# Exploring a minibinder for a Vibrio DMP19 protein

The target is a DMP19 family protein from Vibrio nigripulchritudo, or possibly one domain of it.

Target sequence: MSFVSSKASADSMEDLIRRLYTKEESLGFHSLSDVEKNIVVVSSTLYAIDNGGLTDLCVNYSGKYINIAPKSFSAVGALEAAELLTKFVQWFGLVRPFKSRFLREAQFNFNYTRRSNEFDALDEEWDSSKLRIENYLEQYIDSCYHKY

Its binding site spans a loop and the helical stretch that follows, faced by helices 1, 3 and 4 of a 94-residue minibinder.

Starting binder: MLELLIAFFARALVRNFQGSEEIGREAAEQLRREARAVRRAPNPDERQLAVLRALLIVADAYERATPGERAAIERDAQEGADEYERRVEEAERR

Modelled complex:
């Protein structure tokens, strides 16, 4: 999936995101600035959903940031996606999704057994919506990160 | 550390069934059995099953609660989950 409309711009943004993933892995999420955190959370969440829908966020390590994802999507301007992710977090019900993949997978299995129709509707709404997240992310990077 | 999470859930249930303390105490005893199952689990799959059963016990008790009791259970269970995650993060940083 391309994050930008031009090849040169796509290579630059892809390189930045890759560097931020490396920084997050080696130095920890806390080492990232607020802007860097938003970029990492939005891009990794988008990648996960493109790979396996909302289910990917429930059962894989890609879902460790879903509690703050609505805030990050709001920050980049993707408000419709942020609203959907808020509903997705709320779908877990009793307690918010755990950062632990093992606990979050247990939460998913518990909730999906009881309320699969609600989950499937959210997953389909995400898939059928024109959310334009890549455009918002590109504009956010250009305006907030690449200054000067 | 999963036993701690389950103990926090048991406490949330015991504290918040004001008009029906027996429901909270019964659920908490079931949760203590699941905490022991977590301790004895031979592998991650069995450990996850014990967590699943604990979630089912909490959900069943929750659905038998009044609306006021439900709000209090949600609050205390979330506080317990947050404390659990703080302790896990502290242990991982050491």

All structures and outcomes here are computed from models of the complex, not measured. Each design modifies the reference, the best binder so far, and is compared with it.

## Phe9 to Asp and Gln78 to Glu

Q: What do acids in binder helices 1 and 4 do?

A: Predicted affinity falls sharply. In the reference, Phe9 grazes the target's Val95, while Gln78 touches Val95 and hydrogen-bonds to the Arg96 backbone. The design has no reliable placement, so neither replacement can be singled out.

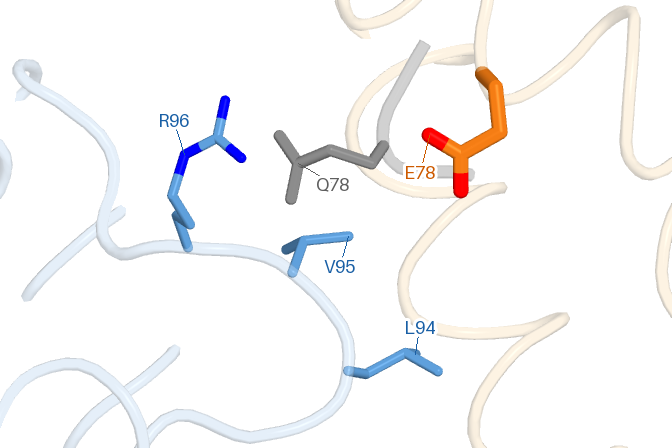
Gln78 to Glu overlaid on the reference pose near Leu94, Val95 and Arg96, with the old side chain gray, the new orange and target residues blue. Dashes in these pictures mark polar contacts in a single prediction; the text goes by what most predictions agree on, which may be fewer bonds.

## Gln48 to Met

Q: How does methionine compare with glutamine in helix 3?

A: It is predicted to bind better and becomes the reference. Gln48 touches the target's Ala106 and hydrogen-bonds to the Phe102 backbone. Met48 gives up that bond but lies across Phe102, Glu105 and Ala106, and binder Arg47 now reaches Phe102. This largely greasy patch probably suits a flexible nonpolar chain.

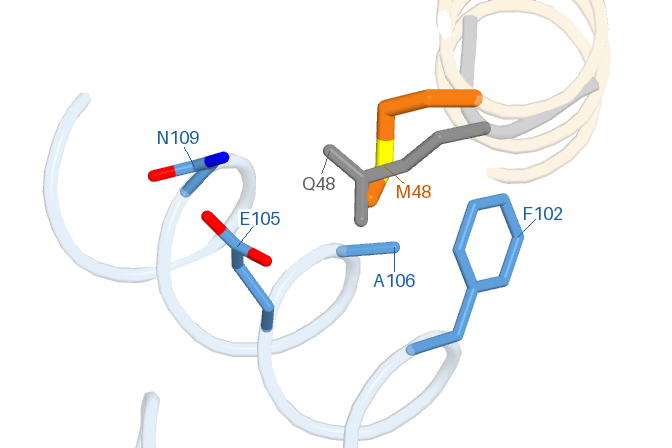
Gln48 to Met beside target Phe102, Glu105 and Ala106.

## Pro44 to Lys and Ala81 to Met

Q: What happens with longer side chains in helices 3 and 4?

A: Predicted binding is far worse. Pro44 originally skims the target's Phe102 and Ala81 rests against Phe98, but the new complex cannot be modeled with confidence. Methionine may crowd Phe98, though the lysine could also be responsible.

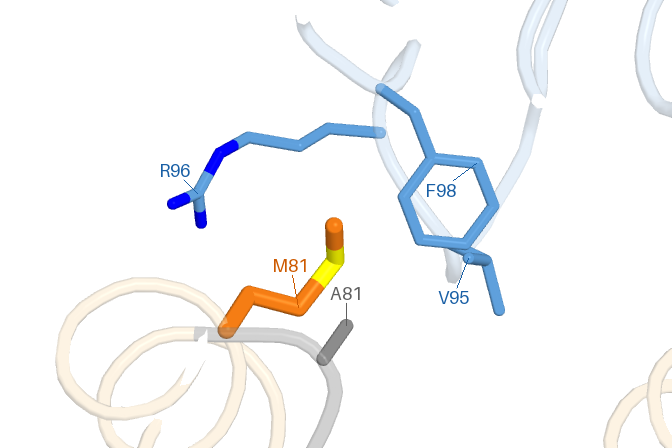
Ala81 to Met near target Val95, Arg96 and Phe98.

## Leu2 to Trp and Leu55 to Arg

Q: Can a large ring and a positive charge replace these leucines?

A: Predicted affinity drops steeply. Leu2 sits against the target's Leu103, and Leu55 against Ala106 and Phe110. No dependable pose emerges afterward. Bulk or charge could disrupt these nonpolar contacts, but the two effects cannot be separated.

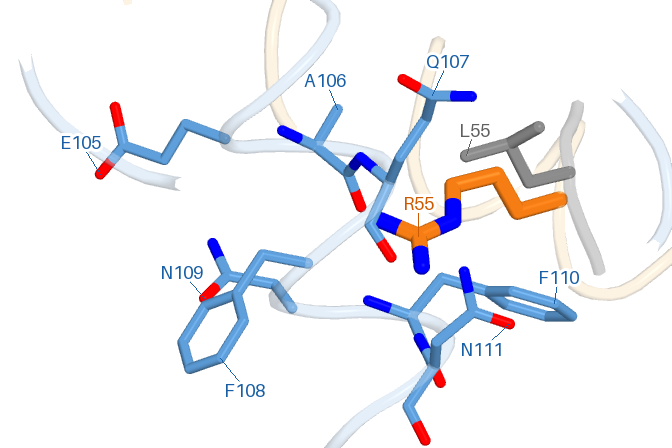
Leu55 to Arg overlaid on the reference pose near target Ala106, Gln107 and Phe110.

## Met48 to Tyr

Q: How does an aromatic ring fare at position 48?

A: The design is predicted to bind worse. Tyr48 keeps the target's Phe102 and Ala106 and hydrogen-bonds to Asn109, but loses Glu105. A rigid ring may follow this surface less well than methionine, which stays.

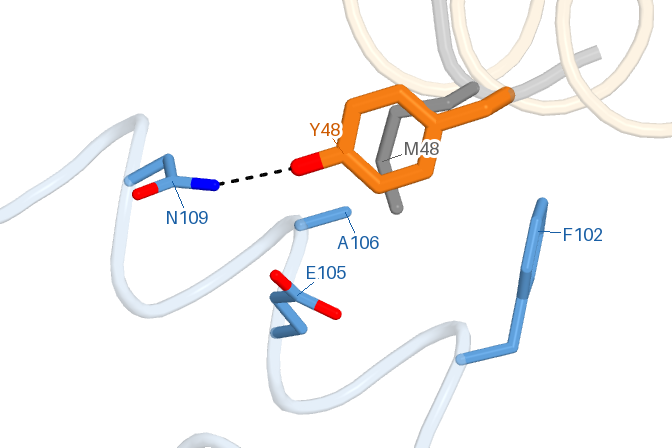
Met48 to Tyr among target Phe102, Glu105, Ala106 and Asn109.

## Ala77 to Leu

Q: What does a larger nonpolar residue in helix 4 do?

A: Predicted affinity rises, and Leu77 joins the reference. Like alanine, it only brushes the target's Val95. Elsewhere, binder Val51 gains contact with Ala106 and Gln78 loses Val95. These small shifts do not clearly explain the gain.

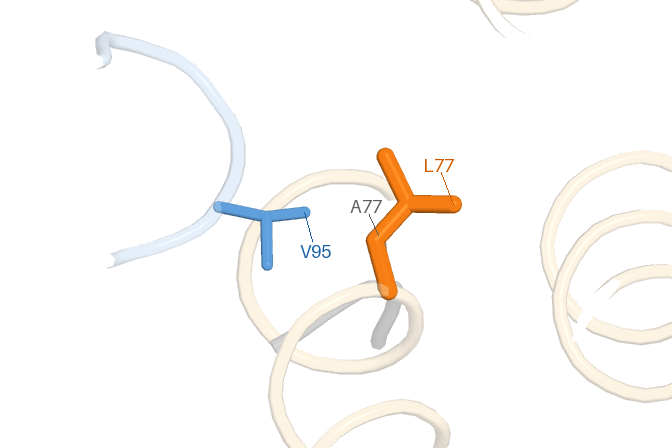
Ala77 to Leu beside target Val95.

## Gln78 to Glu

Q: What about this replacement by itself?

A: Predicted affinity falls. Gln78 hydrogen-bonds to the backbone of the target's Arg96, whereas Glu78 hardly reaches that residue, even with an opposite charge. Binder Glu85 forms a salt bridge with Arg96 instead. Glutamine's amide can donate a hydrogen bond and glutamate cannot, which may explain the difference.

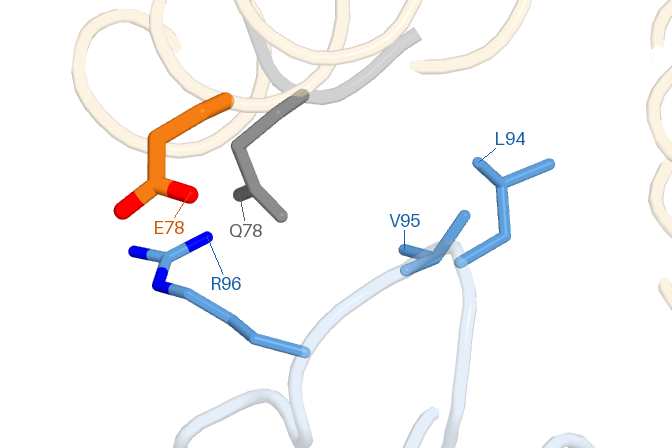
Gln78 to Glu near target Leu94, Val95 and Arg96.

## Met48 to Glu

Q: How is a negative charge received at position 48?

A: Binding is predicted to be much weaker. Glu48 keeps the target's Phe102 and hydrogen-bonds to Asn109, but leaves Glu105 and Ala106. Repulsion from Glu105 and lost nonpolar coverage are plausible causes.

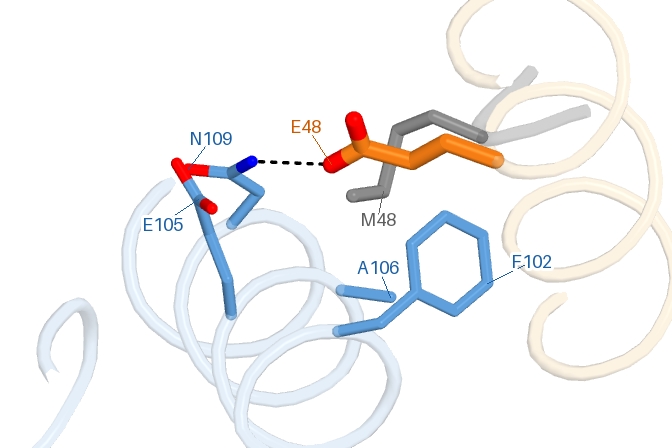
Met48 to Glu among target Phe102, Glu105, Ala106 and Asn109.

## Leu56 to Ala

Q: What follows from trimming this helix 3 leucine?

A: Predicted affinity is essentially unchanged, so Leu56 stays. Leucine leans on the target's Phe110, while alanine only skims Phe110 and Arg114. Binder Glu63 also loses its salt bridge to Arg114, suggesting that neither interaction is critical.

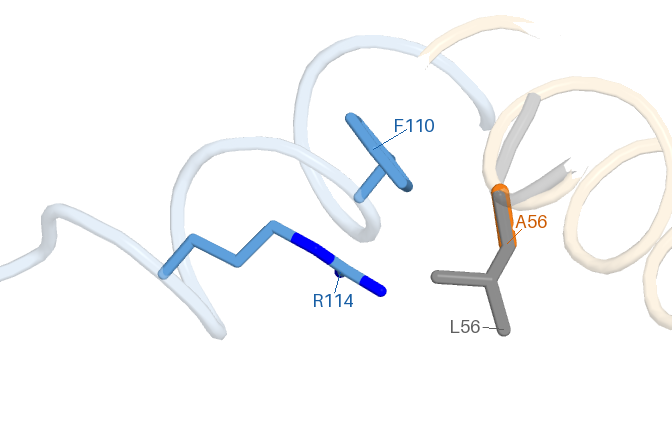
Leu56 to Ala near target Phe110 and Arg114.

## Leu52 to Glu and Ala59 to Ser

Q: What do these polar replacements in helix 3 do?

A: The pair is predicted to bind better, and both enter the reference. Glu52 keeps leucine's contacts with the target's Ala106 and Asn109, gives up Phe110 and adds a hydrogen bond to Asn109. Ser59 touches Phe110 as alanine does. Binder Leu55 gains Gln107, while Glu63 loses its Arg114 salt bridge. The new hydrogen bond may help, but neither replacement is tested alone.

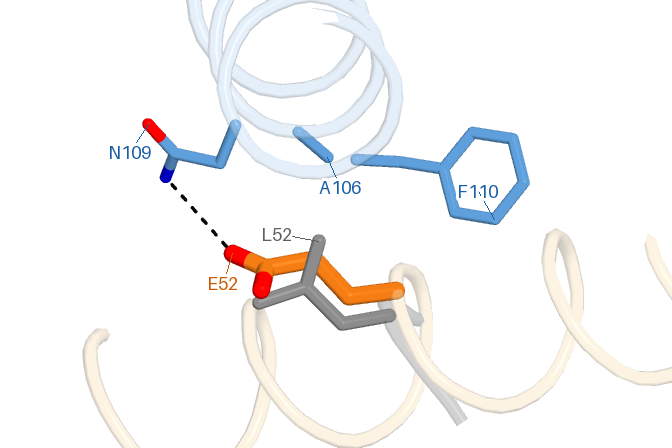
Leu52 to Glu beside target Ala106, Asn109 and Phe110.

## Glu85 to His

Q: Can histidine stand in for this helix 4 glutamate?

A: Predicted affinity falls a long way. Glu85 touches the target's Phe98 and Lys99 and hydrogen-bonds to the Lys99 backbone. His85 retains only contact with Lys99, without the bond. Glutamate's reach and charge probably suit this positively charged loop better.

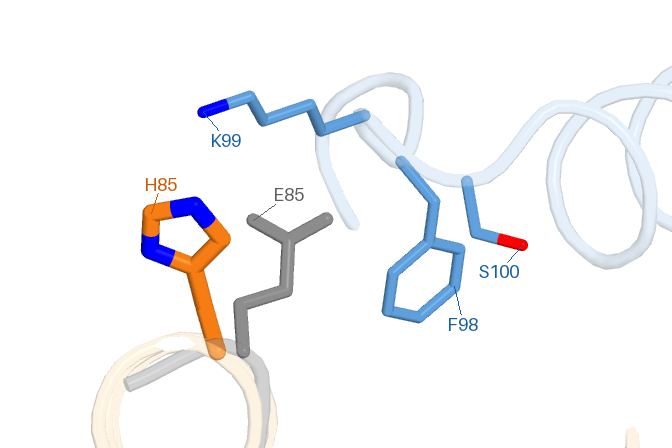
Glu85 to His near target Phe98, Lys99 and Ser100.

## Arg47 to Val

Q: What changes with a short, branched residue in helix 3?

A: Predicted binding holds steady, and Arg47 remains. Both side chains contact the target's Phe102, so arginine's charge appears dispensable here.

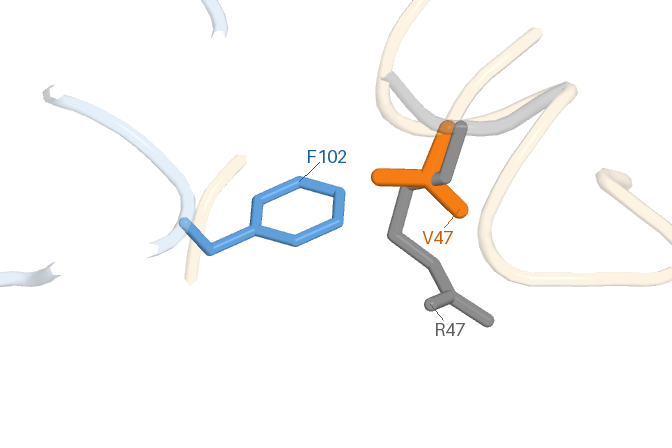
Arg47 to Val beside target Phe102.

## Pro44 to Met and Met48 to Tyr

Q: How do these helix 3 replacements behave together?

A: The design is predicted to bind far worse. Met44 meets the target's Phe102 more fully than proline. Tyr48 keeps methionine's contacts and hydrogen-bonds to Asn109 and the Glu105 backbone. However, binder Arg47 loses Phe102, and Val51 and Glu52 lose Ala106. The added bulk may displace these neighbors.

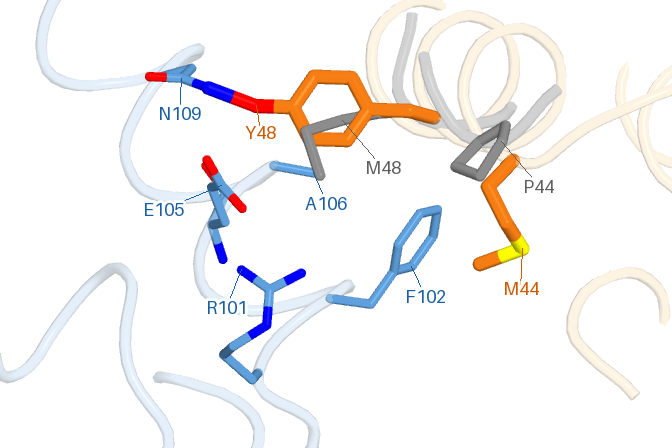
Pro44 to Met and Met48 to Tyr near target Phe102, Glu105, Ala106 and Asn109.

## Pro44 to Asn

Q: What does a small amide do at position 44?

A: Predicted affinity stays about level, so Pro44 is kept. Asn44 makes fuller contact with the target's Phe102 than proline does, with no evident benefit.

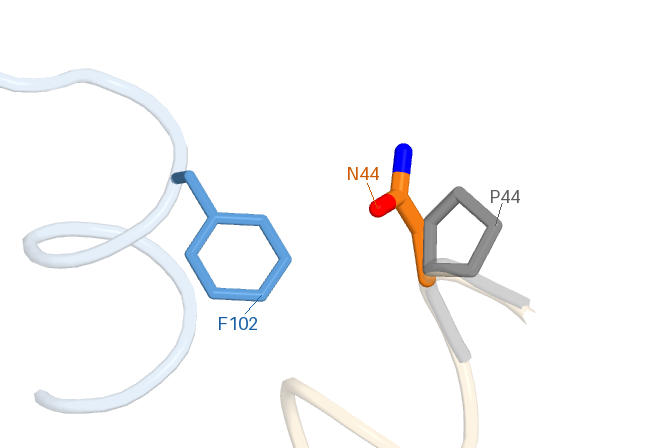
Pro44 to Asn beside target Phe102.

## Gln78 to Met

Q: How does a nonpolar chain fare at position 78?

A: Predicted binding weakens. Met78 loses the hydrogen bond to the target's Arg96 backbone and makes no lasting contact, although binder Tyr84 gains Phe98 and Glu85 pairs with Arg96. As with glutamate, the missing amide is the likely cause.

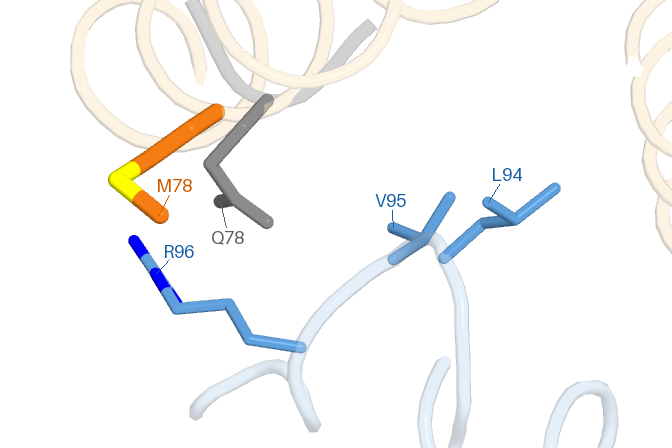
Gln78 to Met near target Leu94, Val95 and Arg96.

## Leu56 to Phe

Q: What if position 56 carries a ring?

A: The prediction hardly moves, and the reference stands. Phe56 contacts the target's Phe110 just as leucine does. Together with the alanine result, this suggests that size matters little here.

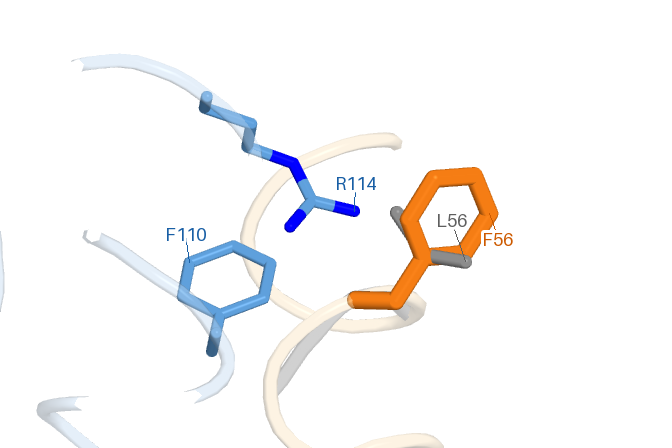
Leu56 to Phe near target Phe110 and Arg114.

## Leu2 to Phe and Met48 to Trp

Q: What do aromatics in helices 1 and 3 do?

A: Predicted affinity falls sharply. Phe2 keeps leucine's contacts with the target's Phe102 and Leu103. Trp48 trades Glu105 for Asn109, while binder Val51 and Glu52 lose Ala106 and Glu52 loses its Asn109 hydrogen bond. Crowding by tryptophan would fit the tyrosine results, but Phe2 may contribute.

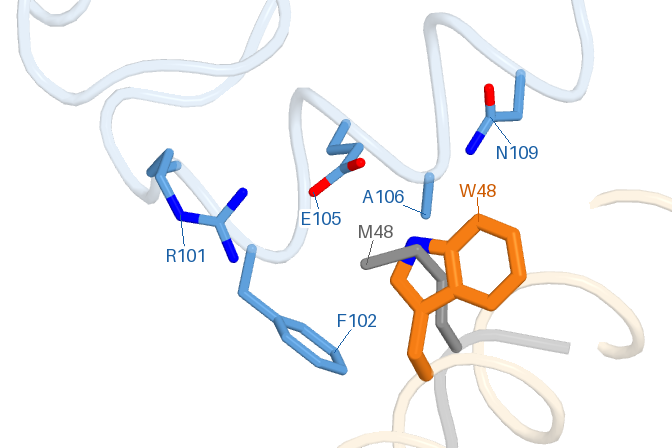
Met48 to Trp among target Phe102, Glu105, Ala106 and Asn109.

## What this target wants

The best design carries Gln48 to Met, Leu52 to Glu, Ala59 to Ser and Ala77 to Leu. It is predicted to bind far better than the starting binder, with a confidently modeled interface.

Final binder: MLELLIAFFARALVRNFQGSEEIGREAAEQLRREARAVRRAPNPDERMLAVERALLIVSDAYERATPGERAAIERDLQEGADEYERRVEEAERR

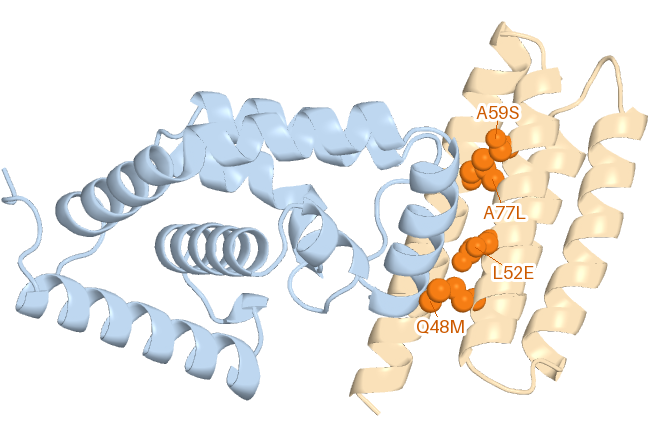
The final complex, with the target pale blue, the binder pale orange and changed side chains as orange spheres.

Along the target's helix, the predictions favor flexible, nonpolar binder Met48 over Phe102, Glu105 and Ala106, and the pairing of Glu52 at Asn109 with Ser59 at Phe110. Binder Leu2, Leu5, Val51, Leu55 and Tyr84 provide nonpolar contacts around the target's Leu103 and Phe110, though none is tested alone.

At the target's loop, they favor the binder's Gln78 amide and Glu85 carboxylate, which hydrogen-bond to the Arg96 and Lys99 backbone, along with nonpolar Leu77, which ends up against Leu94. Binder Asp82 and Glu89 add modeled salt bridges to Arg96 and Lys99.

Binder positions 47 and 56 tolerate the replacements tried, and 44 accepts asparagine. The predictions argue against an acid or a bulky ring at 48, against giving up the backbone hydrogen bonds at 78 and 85, and against adding new hydrogen bonds at the cost of nonpolar contacts around the target's Ala106.